# Minibinder design against a CGNR zinc finger protein

An arginine stood out at this site on the zinc finger CGNR domain-containing protein. It projected from a target helix, offering both a positive charge and a long aliphatic stem, and the starting design, a 70-residue minibinder, reached it with both of its helices.

Target sequence: MSKIAEGAEAAETGGAVEIPEFRAGSGRLSLDFIRTLRWRGSEDADEELATPEALIAWVRLLGPYAPDAAIPAPTSRTLRAAHETRETVHALLQAARTTTVADCPQDARKLLNKMASAPTPHPVLDAHGTLTHTAADPIAATLAAIARDALDLATSPLLARVRDCAGPNCGAWFLDTSRPGTRRWCSMDRCGNQAKKSTWRSRHPNAG

Starting binder sequence: QDDELFEFFKLMYELFVSEVKFIKRKHREKKKDGGGDDDDLARELYYVFKQYLNHIKRYIDVDELEDEEQ

Here is the predicted structure of the unmutated complex.
Amino acid sequence: MSKIAEGAEAAETGGAVEIPEFRAGSGRLSLDFIRTLRWRGSEDADEELATPEALIAWVRLLGPYAPDAAIPAPTSRTLRAAHETRETVHALLQAARTTTVADCPQDARKLLNKMASAPTPHPVLDAHGTLTHTAADPIAATLAAIARDALDLATSPLLARVRDCAGPNCGAWFLDTSRPGTRRWCSMDRCGNQAKKSTWRSRHPNAG
Amino acid sequence: QDDELFEFFKLMYELFVSEVKFIKRKHREKKKDGGGDDDDLARELYYVFKQYLNHIKRYIDVDELEDEEQ
């Protein structure tokens, strides 16, 4: 196996696939999605959506589907589309937050518009009064929902409430909906407490 | 297929260029405030370049990913 195909070596498993501990709770689906590339622009940058299994796990955790819904394994094209969407959402929101949404690269804007036009998950109320959602292609529908959320957030007054997490091992973006508007961490349980105590699930190797 | 990979590479290039612009802007603002230096800029650019290169490398062998039984 060559170094060029390192992702393929990581997918070479006969045993358990390592599923990252995904960080929910940013306040928006699009923000929950872009944080799956951890520590962007640093030596420690980490791709949490490295395998089909990881993408399925993310969609199961963050998507609106019933716990037992079938989520077919994504193709490599679908996994690539997930990565394209994530990086494009990041570029859109970065431009919107720092300069103007119009500075988003043209190809990124076109991709997000195309994705946002695709079918999203359909609500279904069951006989017990529980609202679930269904989609013919759950991963693709979730990506469409992410694109719609990103376009909405990027053009919303709420953008002014998007913050960088103050956690020393985080830096993820989150929507601060607190009334004072001074929330500093994307999650007290993960980032506030993590600064005080190392845990197996979330440890950065050099974090104290 | 080849066209899809080419469009993917074009997108990654455009996103990388966009990120470089934001990093350089951020560095300029830090220098105005008396912080930051050129070593910090170079490091961040290097890691962002690696980040985008890793996105591209993952899909150089697309057929391998489709054939994996994971």

All structures and binding outcomes here were predicted by a model, not measured in an assay.

That arginine was the target's Arg80. Binder helix 1 ran along the target helix from Arg77 to Thr99, while helix 2 lay between that helix and the target loop spanning Leu37 to Ala50. A script chose the binder mutations and applied each set to the current lead, the best design up to that point.

## 1. F22L and E64D

Binder Phe22, in helix 1, rested against target Gln94 and Thr98, while Glu64 in helix 2 grazed target Ala5. The modelled interface was essentially unchanged, and the starting design stayed. Leu22 kept the Gln94 contact but lost Thr98, and binder Glu19 lost its hydrogen bond to Gln94. Neither lost interaction seemed essential.

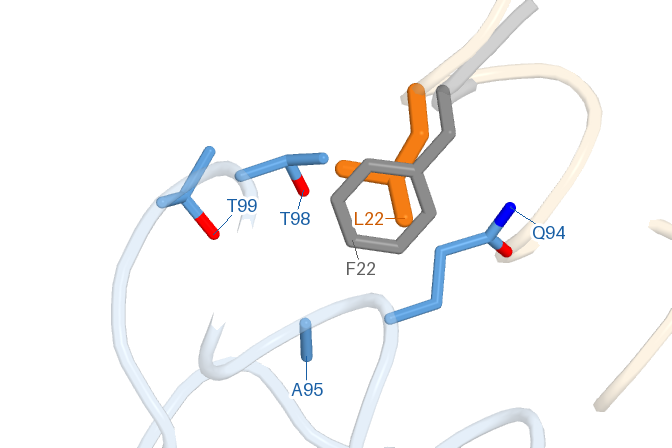
F22L beside target Gln94 and Thr98, with the old side chain gray, the new one orange and target residues blue. Each close-up shows one of several predicted models, with close polar atoms joined by dashes; the discussion ignores those that don't recur across predictions.

## 2. E44K and K57R

In binder helix 2, Glu44 brushed target Gly41 and Lys57 had no consistent partner. By the model, this mutant was far less likely to bind. It could not be placed reliably, so no contacts explained the result. The charge reversal at position 44 was the more drastic change, but it was not tested alone.

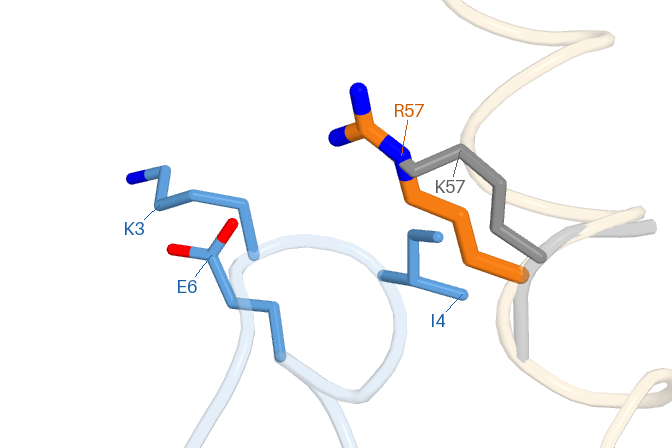
K57R overlaid on the earlier pose, near target Lys3, Ile4 and Glu6.

## 3. F22S and R58K

Binder Phe22 covered target Gln94 and Thr98, and Arg58 in helix 2 leaned on target Ala50, hydrogen-bonding to its backbone. The modelled interface deteriorated. Lys58 preserved that bond and met target His83, while Ser22 hydrogen-bonded to Gln94 in place of binder Glu19. Since leucine had been tolerated at position 22, losing nonpolar bulk there was a plausible cost, though R58K may have contributed.

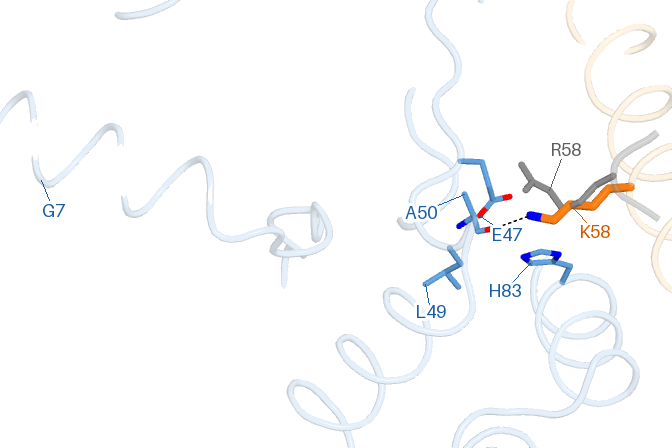
R58K with target Glu47, Ala50 and His83.

## 4. E19Q and F22V

Binder Glu19 hydrogen-bonded to target Gln94, which Phe22 also touched from a helical turn away. Predicted binding became less likely. Gln19 retained the bond, Val22 reached Gln94 but not Thr98, and binder Arg58 eased off target Ala50. The lost charge or valine's short, helix-unfriendly shape could have been responsible.

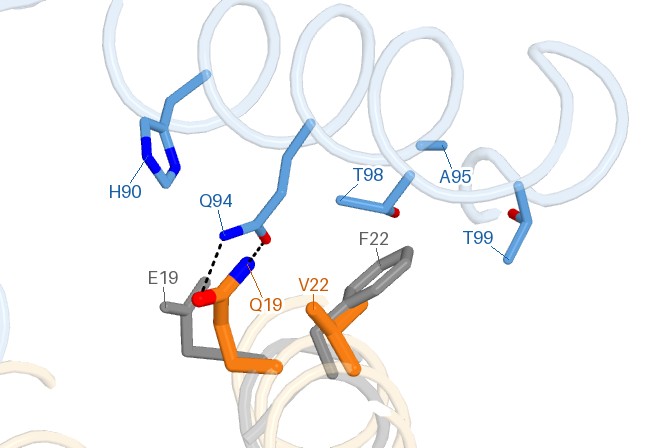
E19Q and F22V with target His90, Gln94 and Thr98.

## 5. L5D and K57F

Binder Leu5, early in helix 1, only skimmed target Arg80, and Lys57 made no lasting contact. The model found binding about as likely as before, and neither mutation was kept. Asp5 formed a salt bridge with Arg80, while Phe57 found no partner. Another acid perhaps added little because binder Glu4 already paired with that arginine.

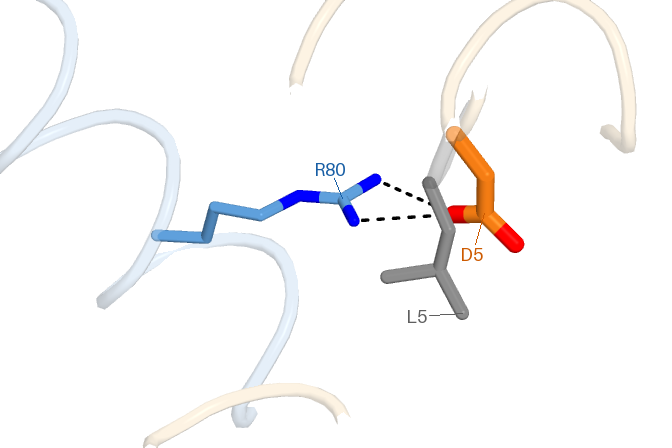
L5D beside target Arg80.

## 6. E4P, K57R and Y59L

Binder Glu4 formed salt bridges with target Arg77 and Arg80, and Lys57 was free of the target. Binder Tyr59 lay against Arg80, hydrogen-bonding to its backbone and to target His83. The modelled interface held roughly level, leaving the current lead in place.

Pro4 gave up the salt bridges, Leu59 touched Arg80 and His83 without hydrogen bonds, and binder Arg58 lost its bond to target Ala50. These polar interactions appeared dispensable in this combination. The tolerance of K57R also pointed toward E44K as the trouble in mutant 2.

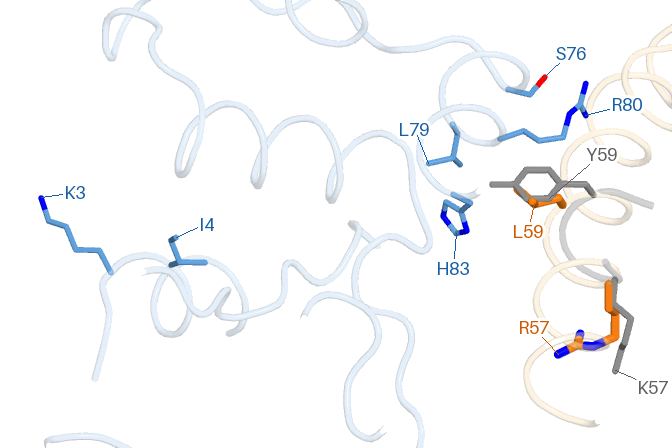
Y59L and K57R with target Lys3, Ile4, Arg80 and His83.

## 7. F8W and L11I

In binder helix 1, Phe8 sat against target Arg80 and Glu84, and Leu11 against target Glu84 and Asp107. This pair lowered the predicted likelihood of binding. Trp8 kept the same partners, Ile11 traded Asp107 for target Leu111, and binder Glu7 came near the like-charged Asp107. A larger ring or a β-branched side chain may have shifted the helix unfavorably.

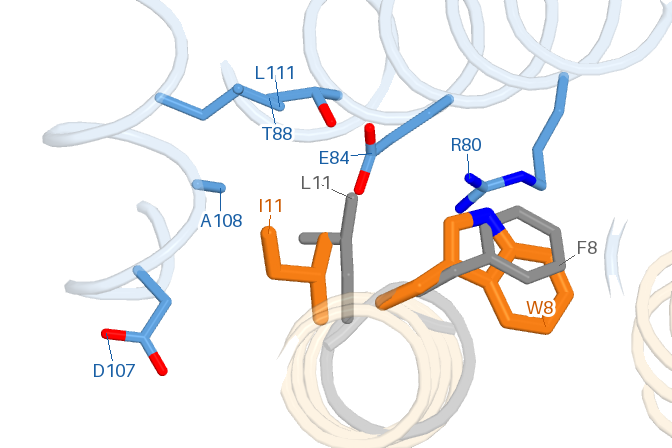
F8W and L11I with target Arg80, Glu84, Asp107 and Leu111.

## 8. E19F and E66K

Binder Glu19 hydrogen-bonded to target Gln94, while Glu66, late in helix 2, lightly touched target Ser76. The modelled interface deteriorated sharply, and no dependable pose emerged. Phenylalanine could not supply that bond, but mutant 1 had lost it harmlessly. The ring's bulk or the charge reversal at position 66 therefore seemed a likelier cause.

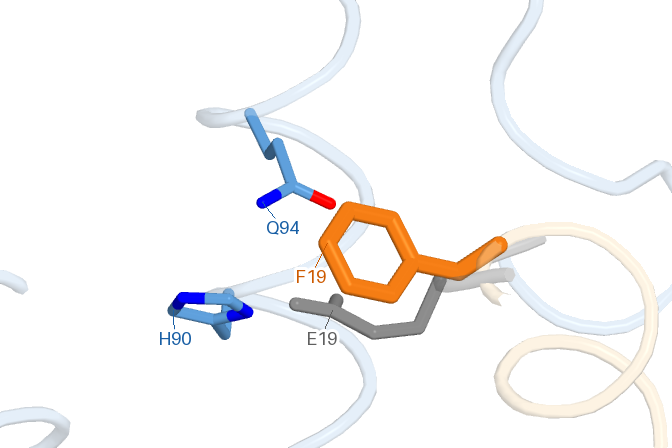
E19F overlaid on the earlier pose, beside target His90 and Gln94.

## 9. E14S, R25K and D63E

In binder helix 1, Glu14 sat near the like-charged target Asp107 and Arg25 touched target Thr99. Asp63, in helix 2, had no regular partner. The modelled interface improved, and this mutant became the current lead with all three mutations.

Ser14 grazed target Pro105 and Asp107, Lys25 stayed on Thr99, and Glu63 made no steady contact. Relief of repulsion between neighboring carboxylates was the simplest explanation, although E14S was never isolated.

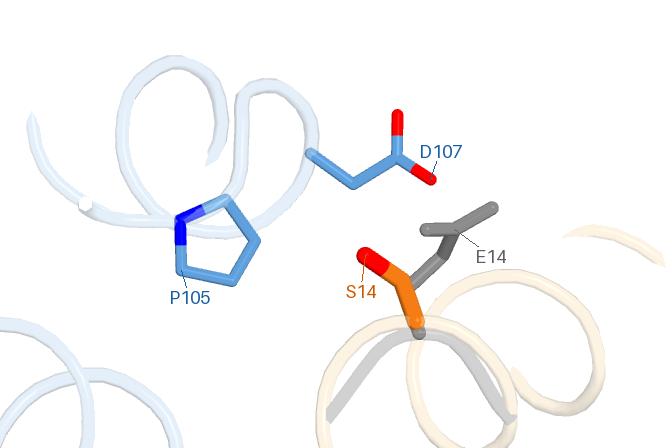
E14S beside target Pro105 and Asp107.

## 10. E4R, F8L and Y47H

Binder Glu4 paired with target Arg77 and Arg80, Phe8 contacted target Arg80 and Glu84, and Tyr47 in helix 2 lay across target Gly41, Ser42 and Glu43. Binding became much less likely, by the model. Arg4 brought positive charge beside both arginines, despite a backbone hydrogen bond to Arg80. Leu8 kept its partners, and His47 lost Gly41. Repulsion and reduced coverage may both have mattered.

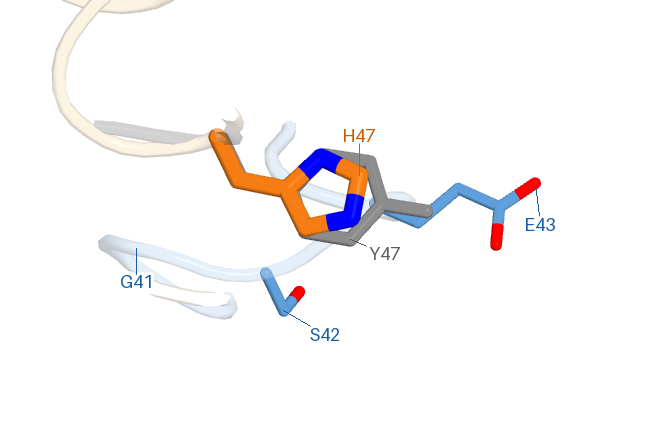
Y47H with target Gly41, Ser42 and Glu43.

## 11. L11V and L15N

Midway along binder helix 1, Leu11 touched target Glu84, Thr88 and Asp107, and Leu15 touched target Glu87 and Thr88. The predicted chance of binding fell steeply, and the binder's placement became uncertain. Shortening one leucine while making the other polar probably weakened the nonpolar center of the binding face.

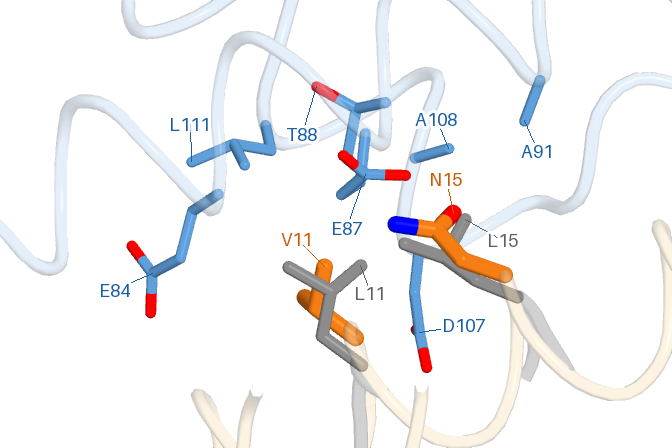
L11V and L15N overlaid on the earlier pose, with target Glu84, Glu87, Thr88 and Asp107.

## 12. E4G, L15N and Y59F

Binder Glu4 bridged the target arginines, Leu15 rested on target Glu87 and Thr88, and Tyr59 hydrogen-bonded to target Arg80 and His83. Together, the mutations made the modelled interface deteriorate.

Gly4 lost the bridges, Asn15 hydrogen-bonded to Thr88 and touched target Ala91, and Phe59 met target Leu79, Arg80 and His83. Binder Leu11 and Gln51 slipped off target Thr88 and Leu37, respectively. Because mutant 6 had tolerated changes at positions 4 and 59, suspicion fell mainly on the polar Asn15.

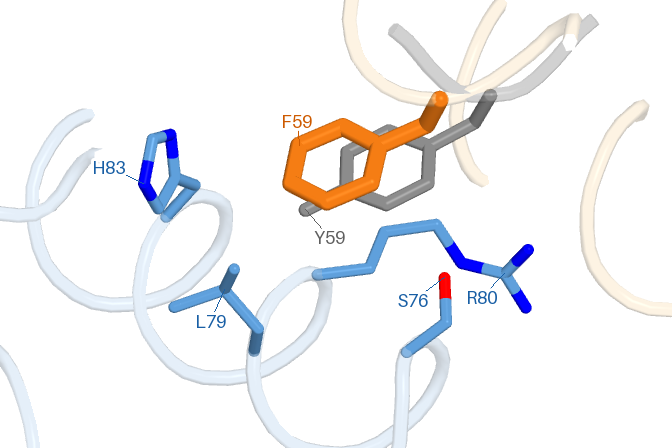
Y59F with target Leu79, Arg80 and His83.

## 13. Q51D and Q70W

Binder Gln51, in helix 2, touched target Leu37 and hydrogen-bonded to the backbone of target Gly41. The binder's terminal Gln70 had no stable contact. The model judged this mutant far less likely to bind and gave it no trustworthy pose. Q51D was the likelier cause, since aspartate was shorter, charged and lacked glutamine's hydrogen-bond donor.

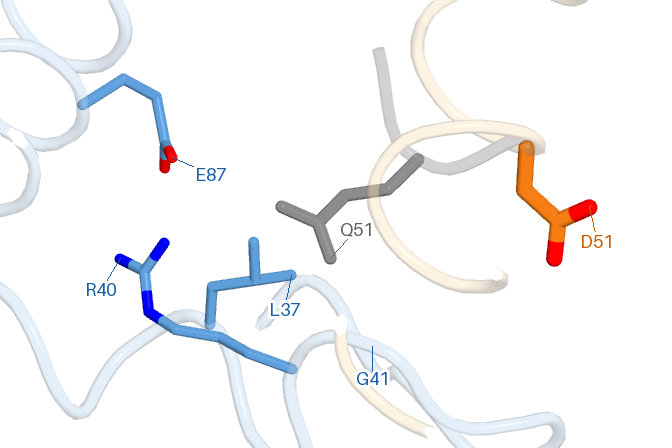
Q51D overlaid on the earlier pose, near target Leu37, Gly41 and Glu87.

## 14. S18F and Y59M

Binder Ser18, in helix 1, touched target Pro105, while Tyr59 still hydrogen-bonded to target Arg80 and His83. By the model, binding became more likely, and both mutations passed into the current lead.

Phe18 spanned target Ala91, Ala95 and Pro105, and Met59 settled against target Leu79, Arg80 and His83. Binder Met12 also gained target Glu87, although binder Glu19 lost its bond to target Gln94. The ring plausibly filled a nonpolar hollow too large for serine, but its effect could not be separated from that of the flexible methionine.

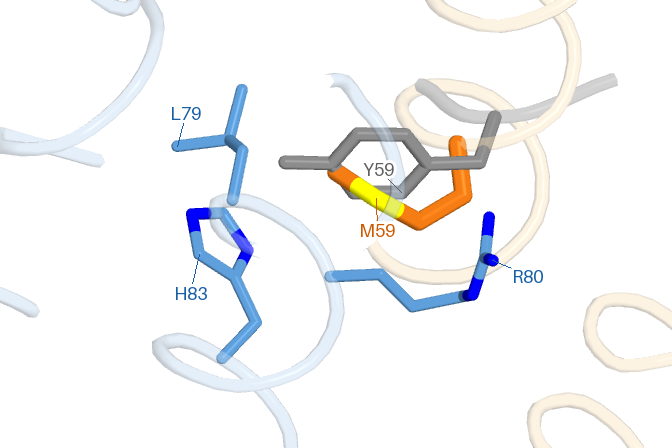
Y59M with the two binders superimposed, beside target Leu79, Arg80 and His83.

## 15. L15H and Y47Q

Binder Leu15 contacted target Glu87 and Thr88, and Tyr47 lay on target Ser42 and Glu43, hydrogen-bonding to the latter. A large deterioration of the modelled interface followed. His15 added target Ala91, which binder Phe18 lost, and Gln47 scarcely reached the loop. Histidine may have disturbed its neighbors' fit while removal of the tyrosine ring loosened helix 2.

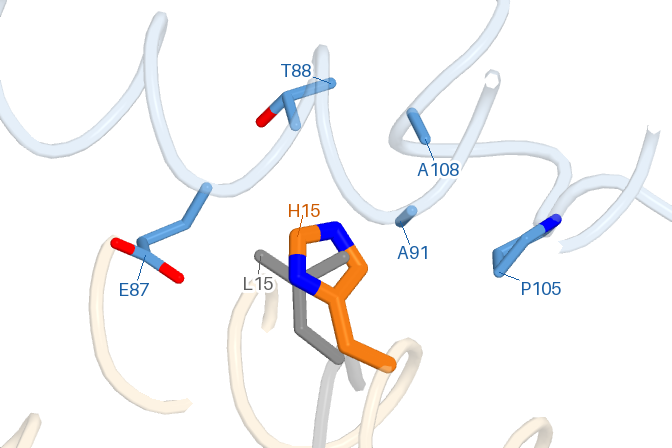
L15H with target Glu87, Thr88 and Ala91.

## 16. L15H, E44T and Q51W

Binder Leu15 sat on target Glu87 and Thr88, Glu44 skimmed target Gly41, and Gln51 engaged target Leu37 and the Gly41 backbone. This mutant was much less likely to bind, according to the model.

His15 hydrogen-bonded to Thr88, and Thr44 remained peripheral. Trp51 touched Leu37 and Glu87 but lost the backbone bond. Binder Leu11 left Thr88, and binder Met12 and His55 left Glu87, suggesting that the new rings crowded out existing contacts.

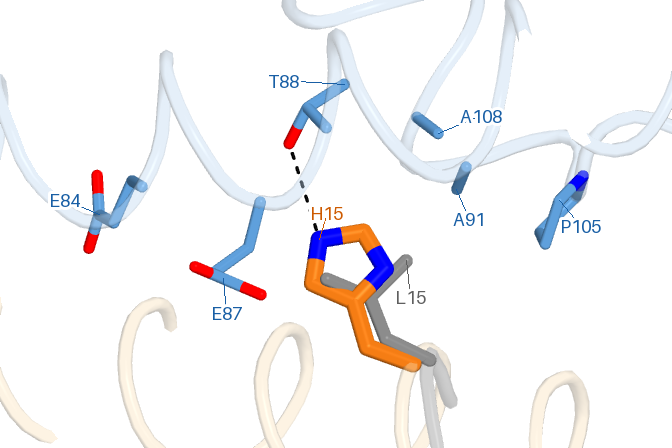
L15H with target Glu84, Glu87, Thr88 and Ala108.

## 17. F8V, F18M and E69G

Binder Phe8 covered target Arg80 and Glu84, Phe18 spanned target Ala91, Ala95 and Pro105, and Glu69 ended helix 2 without a steady partner. The modelled interface deteriorated. Val8 lost Glu84, Met18 lost Ala95, and Gly69 remained unengaged. Reduced aromatic coverage was a reasonable explanation, though neither ring was removed alone.

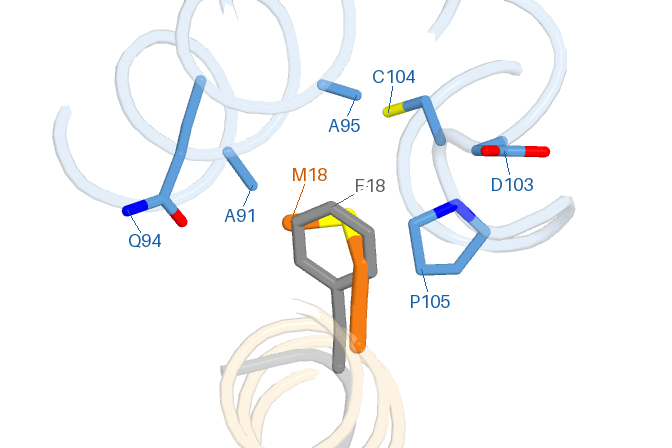
F18M with target Ala91, Ala95 and Pro105.

## 18. E4A, L11I and Y47E

Binder Glu4 paired with the target arginines, Leu11 touched target Glu84, Thr88 and Asp107, and Tyr47 engaged target Ser42 and Glu43. The model rated binding less likely. Ala4 lost the salt bridges, Ile11 added target Ala108, and the binder's new Glu47 sat close to target Glu43. Repulsion there probably contributed, although L11I had also featured in the unfavorable mutant 7.

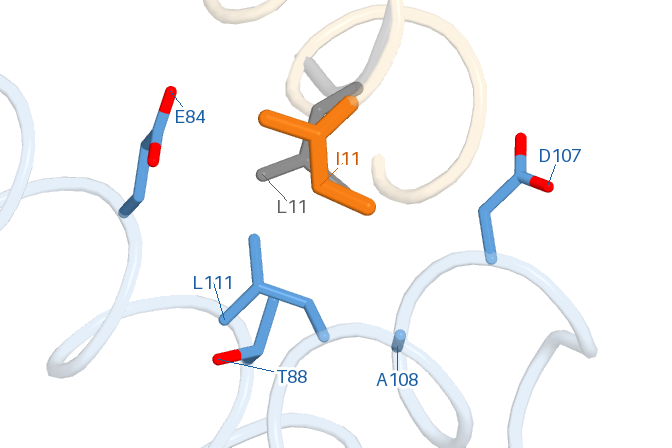
L11I with target Glu84, Thr88, Asp107 and Ala108.

## The resulting design and what the target favored

Mutant 14 was the best design overall and was more likely to bind than the start, by the model. It carried E14S, S18F, R25K, Y59M and D63E.

Final binder sequence: QDDELFEFFKLMYSLFVFEVKFIKKKHREKKKDGGGDDDDLARELYYVFKQYLNHIKRMIDVEELEDEEQ

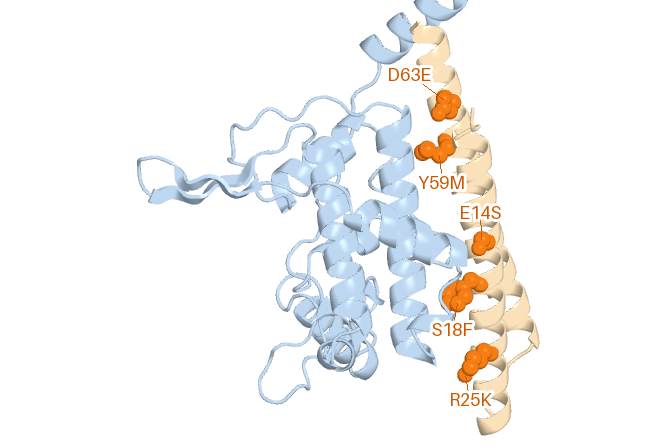
The whole final complex, with the target pale blue, the binder pale orange and side chains differing from the start as orange spheres.

In this confidently predicted interface, binder Ser14 hydrogen-bonded to target Asp107, while binder Glu63 and Arg58 formed salt bridges with target Arg80 and Glu47, respectively. Because mutations always came in groups, preferences at single positions remained inferences.

On binder helix 1, the predictions favored a nonpolar stripe: Phe8 over target Arg80 and Glu84, leucines at 11 and 15 around target Thr88, and an aromatic ring at 18 against target Ala91, Ala95 and Pro105. Phenylalanine or leucine suited position 22, and a small, neutral polar residue suited position 14.

On binder helix 2, they favored Tyr47 along the target loop and Gln51 bonded to its backbone. Position 59 accommodated leucine or methionine and did not appear to need a hydroxyl.

The predictions disfavored mutants with polar residues at binder position 15, β-branched residues at 8, 11 or 22, or replacements at 19, 47 or 51. They also argued against like charges facing each other, whether a base at binder position 4 near the target arginines or an acid at 14 or 47 near target Asp107 or Glu43.